# Nanobody substitutions against a rhodanese domain-containing protein

The target was a rhodanese domain-containing protein from Pezizomycotina.

Target sequence: MATEAATPAPAQETPWHEAFPAPKTKAAGISRSEVLGWLKDAPKKTAAVDFVLVDLRKADHEGGTISTSINLPAQSLYPSIATLYAIFKQAGVKKVIWYCGSSLGRGTRASGWFADYILEKEGEGAAGIQSLVLEGGIKGWVRAGEEYVSQVVGYEASAWKSTESA

Starting nanobody, numbered sequentially along the chain: QVQLVESGGGLVQAGGSLRLSCAASGRTSRIYVMGWFRQAPGKERDIVAAISRSGEYTYYADSVKGRFTISRDNAKNTVYLQMNSLKPEDTAVYYCNAEEDDYYTDNVRDSWGQGTQVTVSS

All structures were predicted, and every binding outcome was computed from them rather than measured.

## Serine 52 to leucine, tyrosine 57 to leucine and tyrosine 104 to tryptophan

This variant was predicted to bind much more weakly than the starting design, which remained the current lead. In CDR2, Tyr57 had packed against target Lys26 and Thr108, while Ser52 only grazed target Leu104. The binder's Tyr104, in CDR3, had no steady contact. The variant could not be placed reliably on the target. Losing the broad ring at 57 was a plausible cause, though the substitutions were not separated.

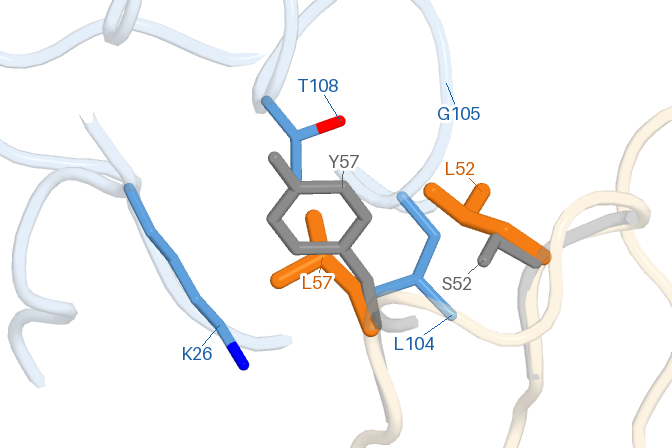
Tyrosine 57 to leucine and serine 52 to leucine, overlaid on the earlier pose near target Lys26, Leu104 and Thr108, with old side chains gray, new ones orange and target residues blue. Dashes in these pictures mark polar contacts in a single prediction; the discussion ignores those that don't recur across predictions.

## Tyrosine 57 to leucine, tyrosine 59 to asparagine and glutamate 99 to aspartate

The modelled interaction again became far weaker, with no dependable pose. Besides Tyr57, this variant lost CDR2 Tyr59, which had hydrogen-bonded to target Arg32 and packed on Leu104, Glu135 and Gly136. It also shortened CDR3 Glu99, which had a hydrogen bond to target Ser102 and a salt bridge to Lys139. Any of these changes could have contributed.

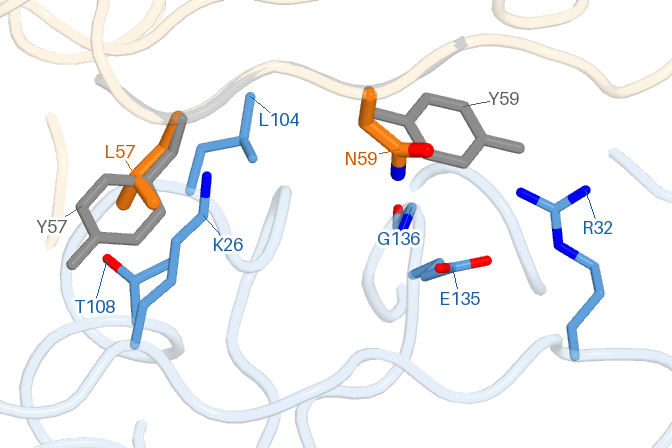
Tyrosine 59 to asparagine and tyrosine 57 to leucine, overlaid on the earlier pose near target Lys26, Arg32, Thr108 and Glu135.

## Arginine 30 to lysine, tyrosine 59 to asparagine and glutamate 99 to aspartate

The result was a poorer predicted binder than the current lead. Lys30 in CDR1 brushed target Glu13, as the arginine had. Asn59 lost contact with target Arg32 and Gly136, and Asp99 kept the Lys139 salt bridge but not the bond to Ser102. The pose shifted, and new salt bridges to target Arg32 and Arg106 did not compensate. Because the preceding variant had the same substitutions at 59 and 99, its larger loss probably reflected the removal of Tyr57.

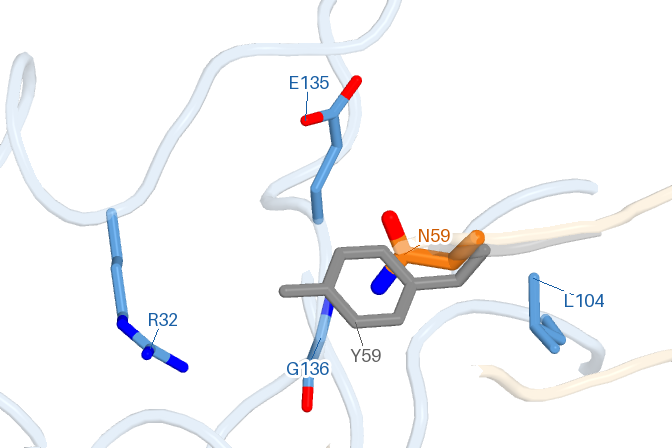
Tyrosine 59 to asparagine, with target Arg32, Leu104, Glu135 and Gly136.

## Threonine 58 to proline, tyrosine 59 to tryptophan and aspartate 110 to threonine

Predicted binding was far weaker, and the pose was uncertain. Thr58 had made only marginal contact with target Leu104, but proline could have distorted the CDR2 backbone, and tryptophan may have been too bulky for the Tyr59 site. Threonine at 110 removed the charge behind a CDR3 salt bridge to target Lys139. The individual effects were unresolved.

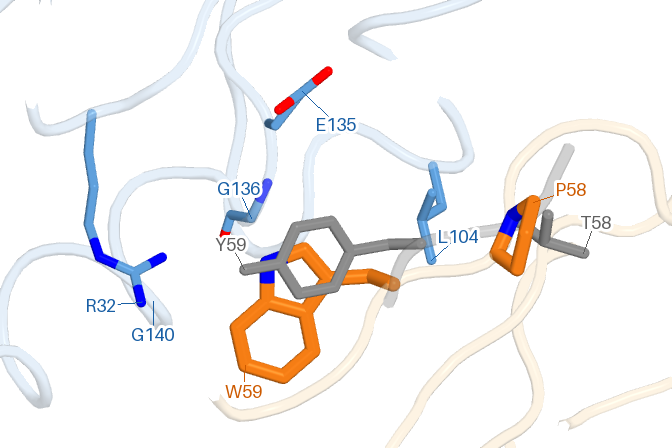
Tyrosine 59 to tryptophan and threonine 58 to proline, with target Arg32, Leu104, Glu135 and Gly136.

## Asparagine 107 to proline

This variant was predicted to bind more tightly and became the current lead. The CDR3 position remained peripheral, exchanging a glancing contact with target Glu62 for one with Ala59. Elsewhere, binder Asp46 gained a salt bridge to target Arg32 as Tyr59 lost its bond to that residue. Binder Asp101 hydrogen-bonded to target His17, and Tyr104 packed on target Trp16. Proline restricts the backbone, so it may have acted indirectly through the shape of the loop.

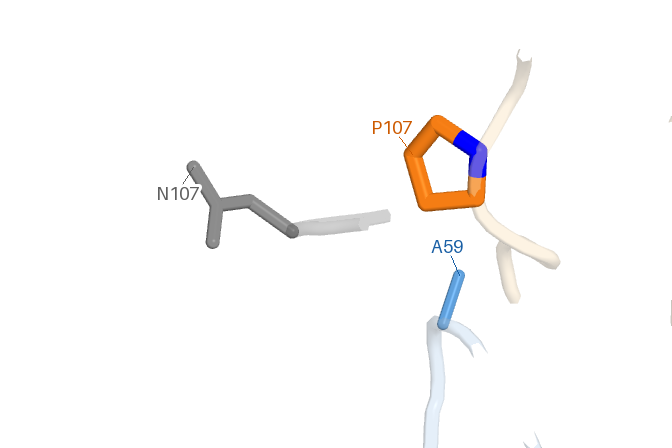
Asparagine 107 to proline near target Ala59, with the old binder overlaid on the new pose.

## Valine 33 to alanine, aspartate 102 to glutamate and tyrosine 103 to serine

The modelled interaction weakened, and the current lead was kept. Ala33 in CDR1 still packed on target Leu104. In CDR3, Glu102 gave up packing on target Trp16 and formed a salt bridge with Lys58, but also approached the like-charged Asp60. Tyr103 had lain along target Glu13, Thr14 and Pro15, whereas serine offered only a hydrogen bond to Glu13. Binder Tyr104 also lost contacts. Reduced aromatic packing and charge repulsion may have outweighed the new salt bridge.

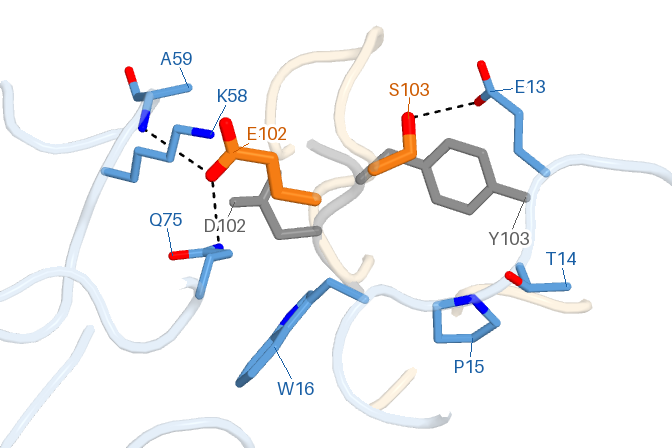
Aspartate 102 to glutamate and tyrosine 103 to serine, with target Glu13, Thr14, Pro15, Trp16 and Lys58.

## Glutamate 99 to leucine

This single substitution gave a far poorer predicted binder that lacked a reliable pose. The Glu99 carboxylate had hydrogen-bonded to both the backbone and side chain of target Ser102 and paired with Lys139. Leucine can do none of this, which suggested that the site required a polar, preferably acidic, partner.

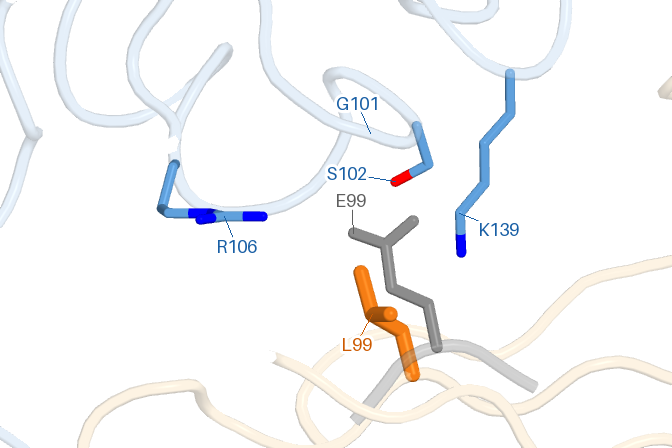
Glutamate 99 to leucine, with target Gly101, Ser102, Arg106 and Lys139.

## Valine 108 to isoleucine

Predicted binding was essentially unchanged, and valine was retained. Val108 in CDR3 had packed on target Asp60 and Arg106, while isoleucine packed only on Asp60. The extra methylene group apparently offered nothing to this charged surface.

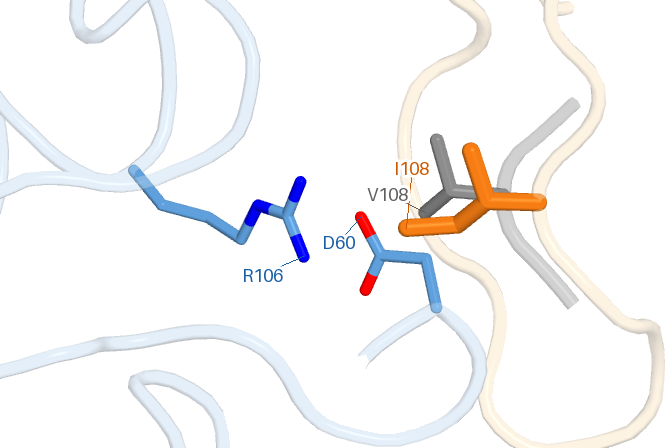
Valine 108 to isoleucine, with target Asp60 and Arg106.

## Tyrosine 59 to histidine, glutamate 99 to aspartate and aspartate 101 to glutamate

The variant was about as good a predicted binder as the current lead and was not carried forward. His59 preserved the packing on target Glu135 and Gly136. Asp99 lost the backbone bond to target Ser102 but kept the side-chain bond and the Lys139 salt bridge. Glu101 contacted target Pro15 and His17 as aspartate had. Keeping a ring at 59 and an acid at 99 appeared sufficient in this combination.

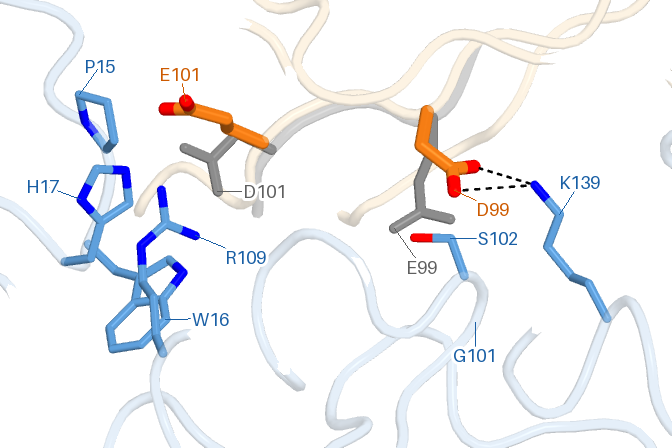
Aspartate 101 to glutamate and glutamate 99 to aspartate, with target Pro15, His17, Ser102 and Lys139.

## Asparagine 97 to glycine

The modelled interaction became much weaker, and no trustworthy pose emerged. Asn97, at the base of CDR3, had hydrogen-bonded to target Lys139, the lysine also held by binder Glu99 and Asp110. Glycine removed that amide and may also have loosened the base of the loop.

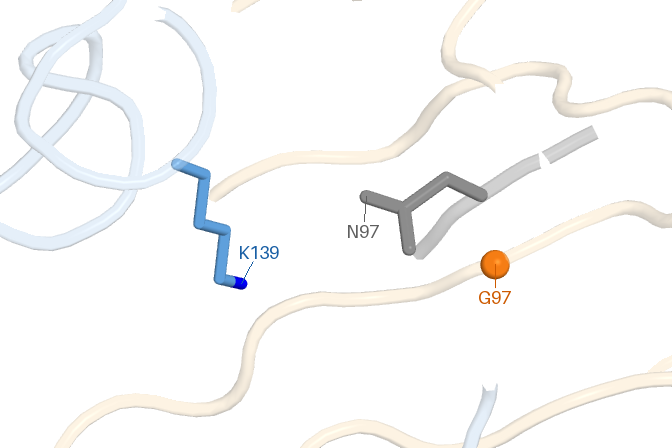
Asparagine 97 to glycine, with target Lys139.

## Aspartate 101 to tyrosine

This substitution made no appreciable difference to predicted binding, so the current lead stood. Tyrosine kept the packing on target Pro15 but lost the hydrogen bond to His17. That bond therefore seemed dispensable, and the CDR3 position had room for a ring.

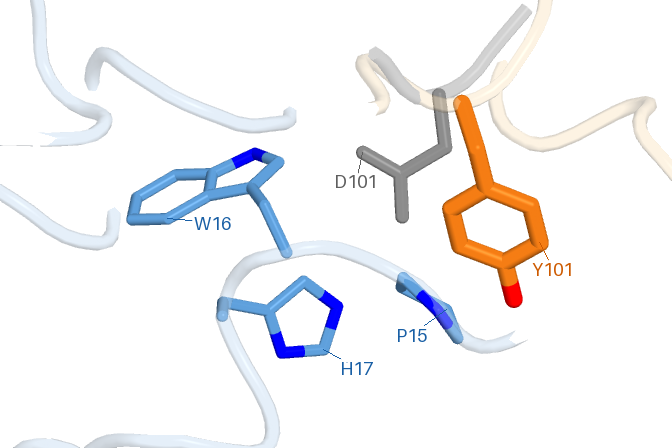
Aspartate 101 to tyrosine, with target Pro15, Trp16 and His17.

## Tyrosine 57 to glutamine, asparagine 97 to histidine and aspartate 106 to methionine

The variant was predicted to bind far more weakly and had no well-defined pose. Binder Asp106 in CDR3 had lacked a steady contact, so the other substitutions were likelier causes. Glutamine removed the ring that lay against target Lys26 and Thr108, and histidine may have fitted poorly where Asn97 had bonded to target Lys139.

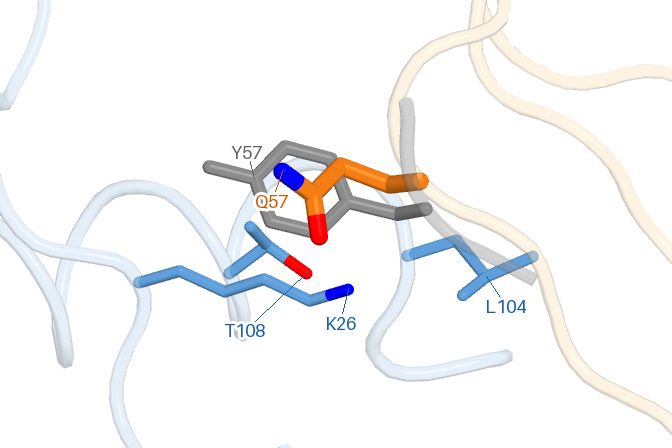
Tyrosine 57 to glutamine, with target Lys26, Leu104 and Thr108.

## Threonine 58 to tyrosine

The modelled interaction stayed about the same, and the substitution was not adopted. Like threonine, tyrosine only skimmed target Leu104, suggesting that this CDR2 side chain pointed largely away from the interface. A new backbone hydrogen bond between binder Asp102 and target Trp16 brought no evident benefit.

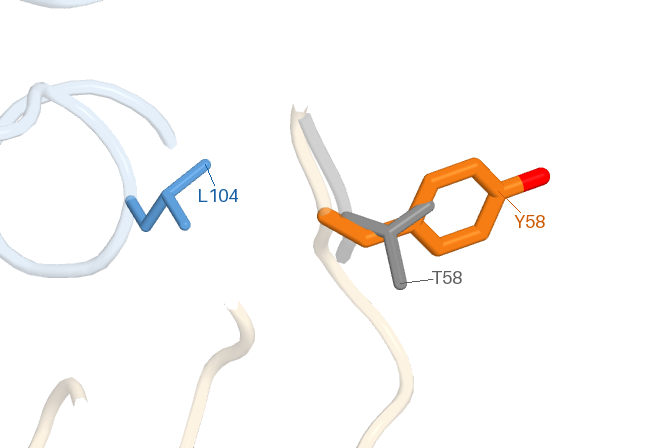
Threonine 58 to tyrosine, with target Leu104.

## Tyrosine 32 to glutamate, serine 52 to asparagine and proline 107 to aspartate

Together these gave a better predicted binder, which became the current lead. Glu32 in CDR1 made less contact with target Gly105 than tyrosine had, but Asn52 packed on target Leu104, which serine had only grazed. Asp107, like proline, touched target Ala59 only lightly. Framework Ile47 gained packing on target Gly140, while binder Tyr104 lost contact with Lys58 and Gln75. Closer packing around Leu104 and Gly140 may have helped, although no substitution could be credited alone.

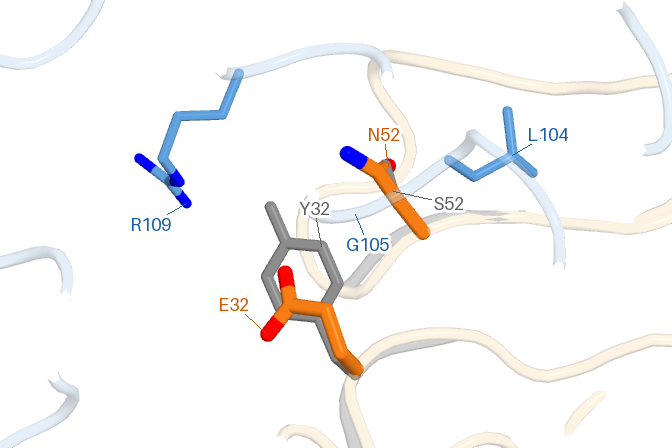
Tyrosine 32 to glutamate and serine 52 to asparagine, with target Leu104, Gly105 and Arg109.

## Isoleucine 51 to tyrosine, aspartate 102 to glutamate and tyrosine 104 to lysine

This variant was predicted to bind more weakly and was set aside. Position 51 in CDR2 stayed at the margin of target Leu104, and the binder's position 104 had no steady contact before or after. Glu102 replaced faint contacts with a salt bridge to target Lys58 and a hydrogen bond to Gln75. The contacts thus did not explain the decline.

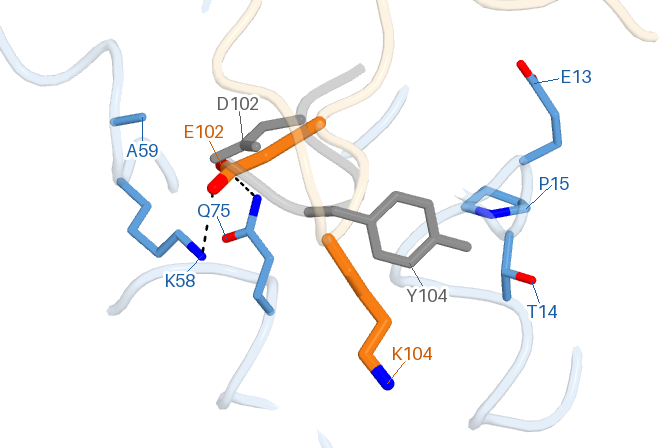
Aspartate 102 to glutamate and tyrosine 104 to lysine, with target Glu13, Pro15, Lys58 and Gln75.

## Arginine 53 to histidine, aspartate 101 to tyrosine and tyrosine 104 to glutamate

The modelled interaction grew stronger, and this variant became the current lead. Binder positions 53, in CDR2, and 104 had no steady contact before or after. Asp101 had hydrogen-bonded to target Trp16, whereas Tyr101 packed on Trp16 and Gln75 and hydrogen-bonded to the latter. Binder Glu32 now bonded to Trp16, Asp106 gained a backbone bond to target Lys58, and Tyr59 replaced Asp46 as the partner of target Arg32. Tyrosine at 101 had been neutral on its own earlier, so any benefit probably depended on the other substitutions, inherited or new.

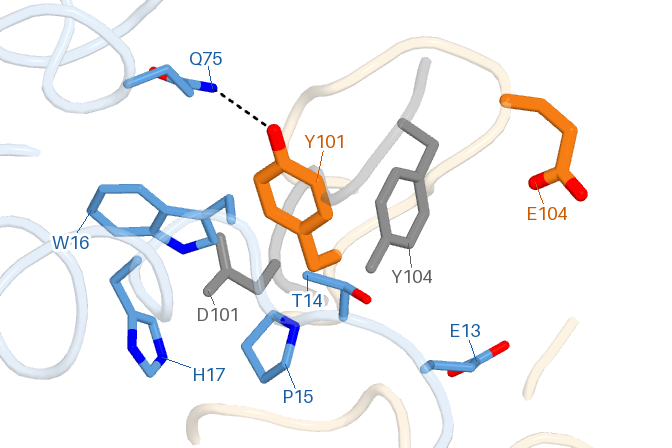
Aspartate 101 to tyrosine and tyrosine 104 to glutamate, with target Pro15, Trp16, His17 and Gln75.

## Valine 33 to leucine, aspartate 107 to glutamate and aspartate 110 to phenylalanine

A far poorer predicted binder resulted, with no credible pose, and the current lead was retained. Val33 had packed on target Leu104. Asp107 had by now settled against target Lys58, with a hydrogen bond to the Ala59 backbone and a salt bridge to Arg106. Longer side chains may have crowded either site, and phenylalanine at 110 could not pair with target Lys139.

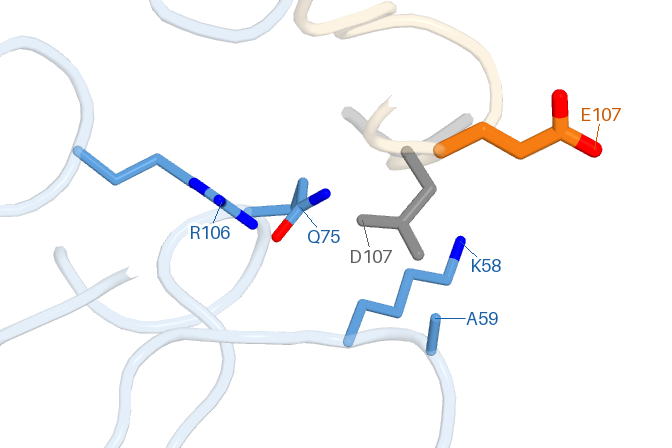
Aspartate 107 to glutamate, overlaid on the earlier pose near target Lys58, Ala59, Gln75 and Arg106.

## The final design

The best design carried Glu32, Asn52, His53, Tyr101, Glu104 and Asp107. It was predicted to bind much more tightly than the starting nanobody, and its interface was modelled with confidence.

Final sequence: QVQLVESGGGLVQAGGSLRLSCAASGRTSRIEVMGWFRQAPGKERDIVAAINHSGEYTYYADSVKGRFTISRDNAKNTVYLQMNSLKPEDTAVYYCNAEEYDYETDDVRDSWGQGTQVTVSS

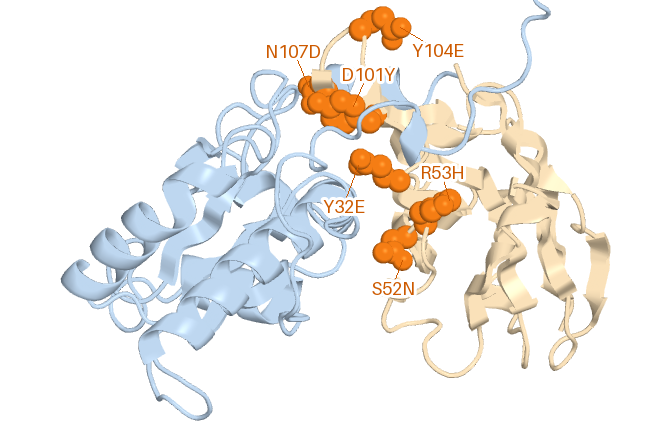
The final complex, with the target pale blue, the binder pale orange and the side chains that differ from the start as orange spheres.

## What the predictions favored

The predictions most clearly favored polar and acidic partners for target Lys139: an amide at binder position 97 and a carboxylate at 99, which also engaged target Ser102. Glycine at 97 and leucine at 99 each sufficed to weaken predicted binding greatly. Asp110 completed this group, though it was replaced only in combinations.

Rings were favored at binder position 57, against target Lys26 and Thr108, at 59, against Glu135 and Gly136, and at 103, along Glu13 to Pro15. This evidence also came from combined substitutions. Histidine was tolerated at 59, whereas variants with asparagine or tryptophan there fared worse. The final design further placed the compact Val33 and Asn52 on target Leu104, Tyr101 on Trp16 and Gln75, and Asp106 and Asp107 against Lys58 and Arg106. Framework Phe37, Glu44, Arg45 and Trp112 contacted target Arg143, Lys161, Glu164 and Thr163, respectively, but were never varied.

The predictions argued against removing the polar groups around target Lys139 or the ring at binder position 57. Added bulk at 58 or 108 gained nothing, and both variants with glutamate at 102 were poorer predicted binders despite a new salt bridge.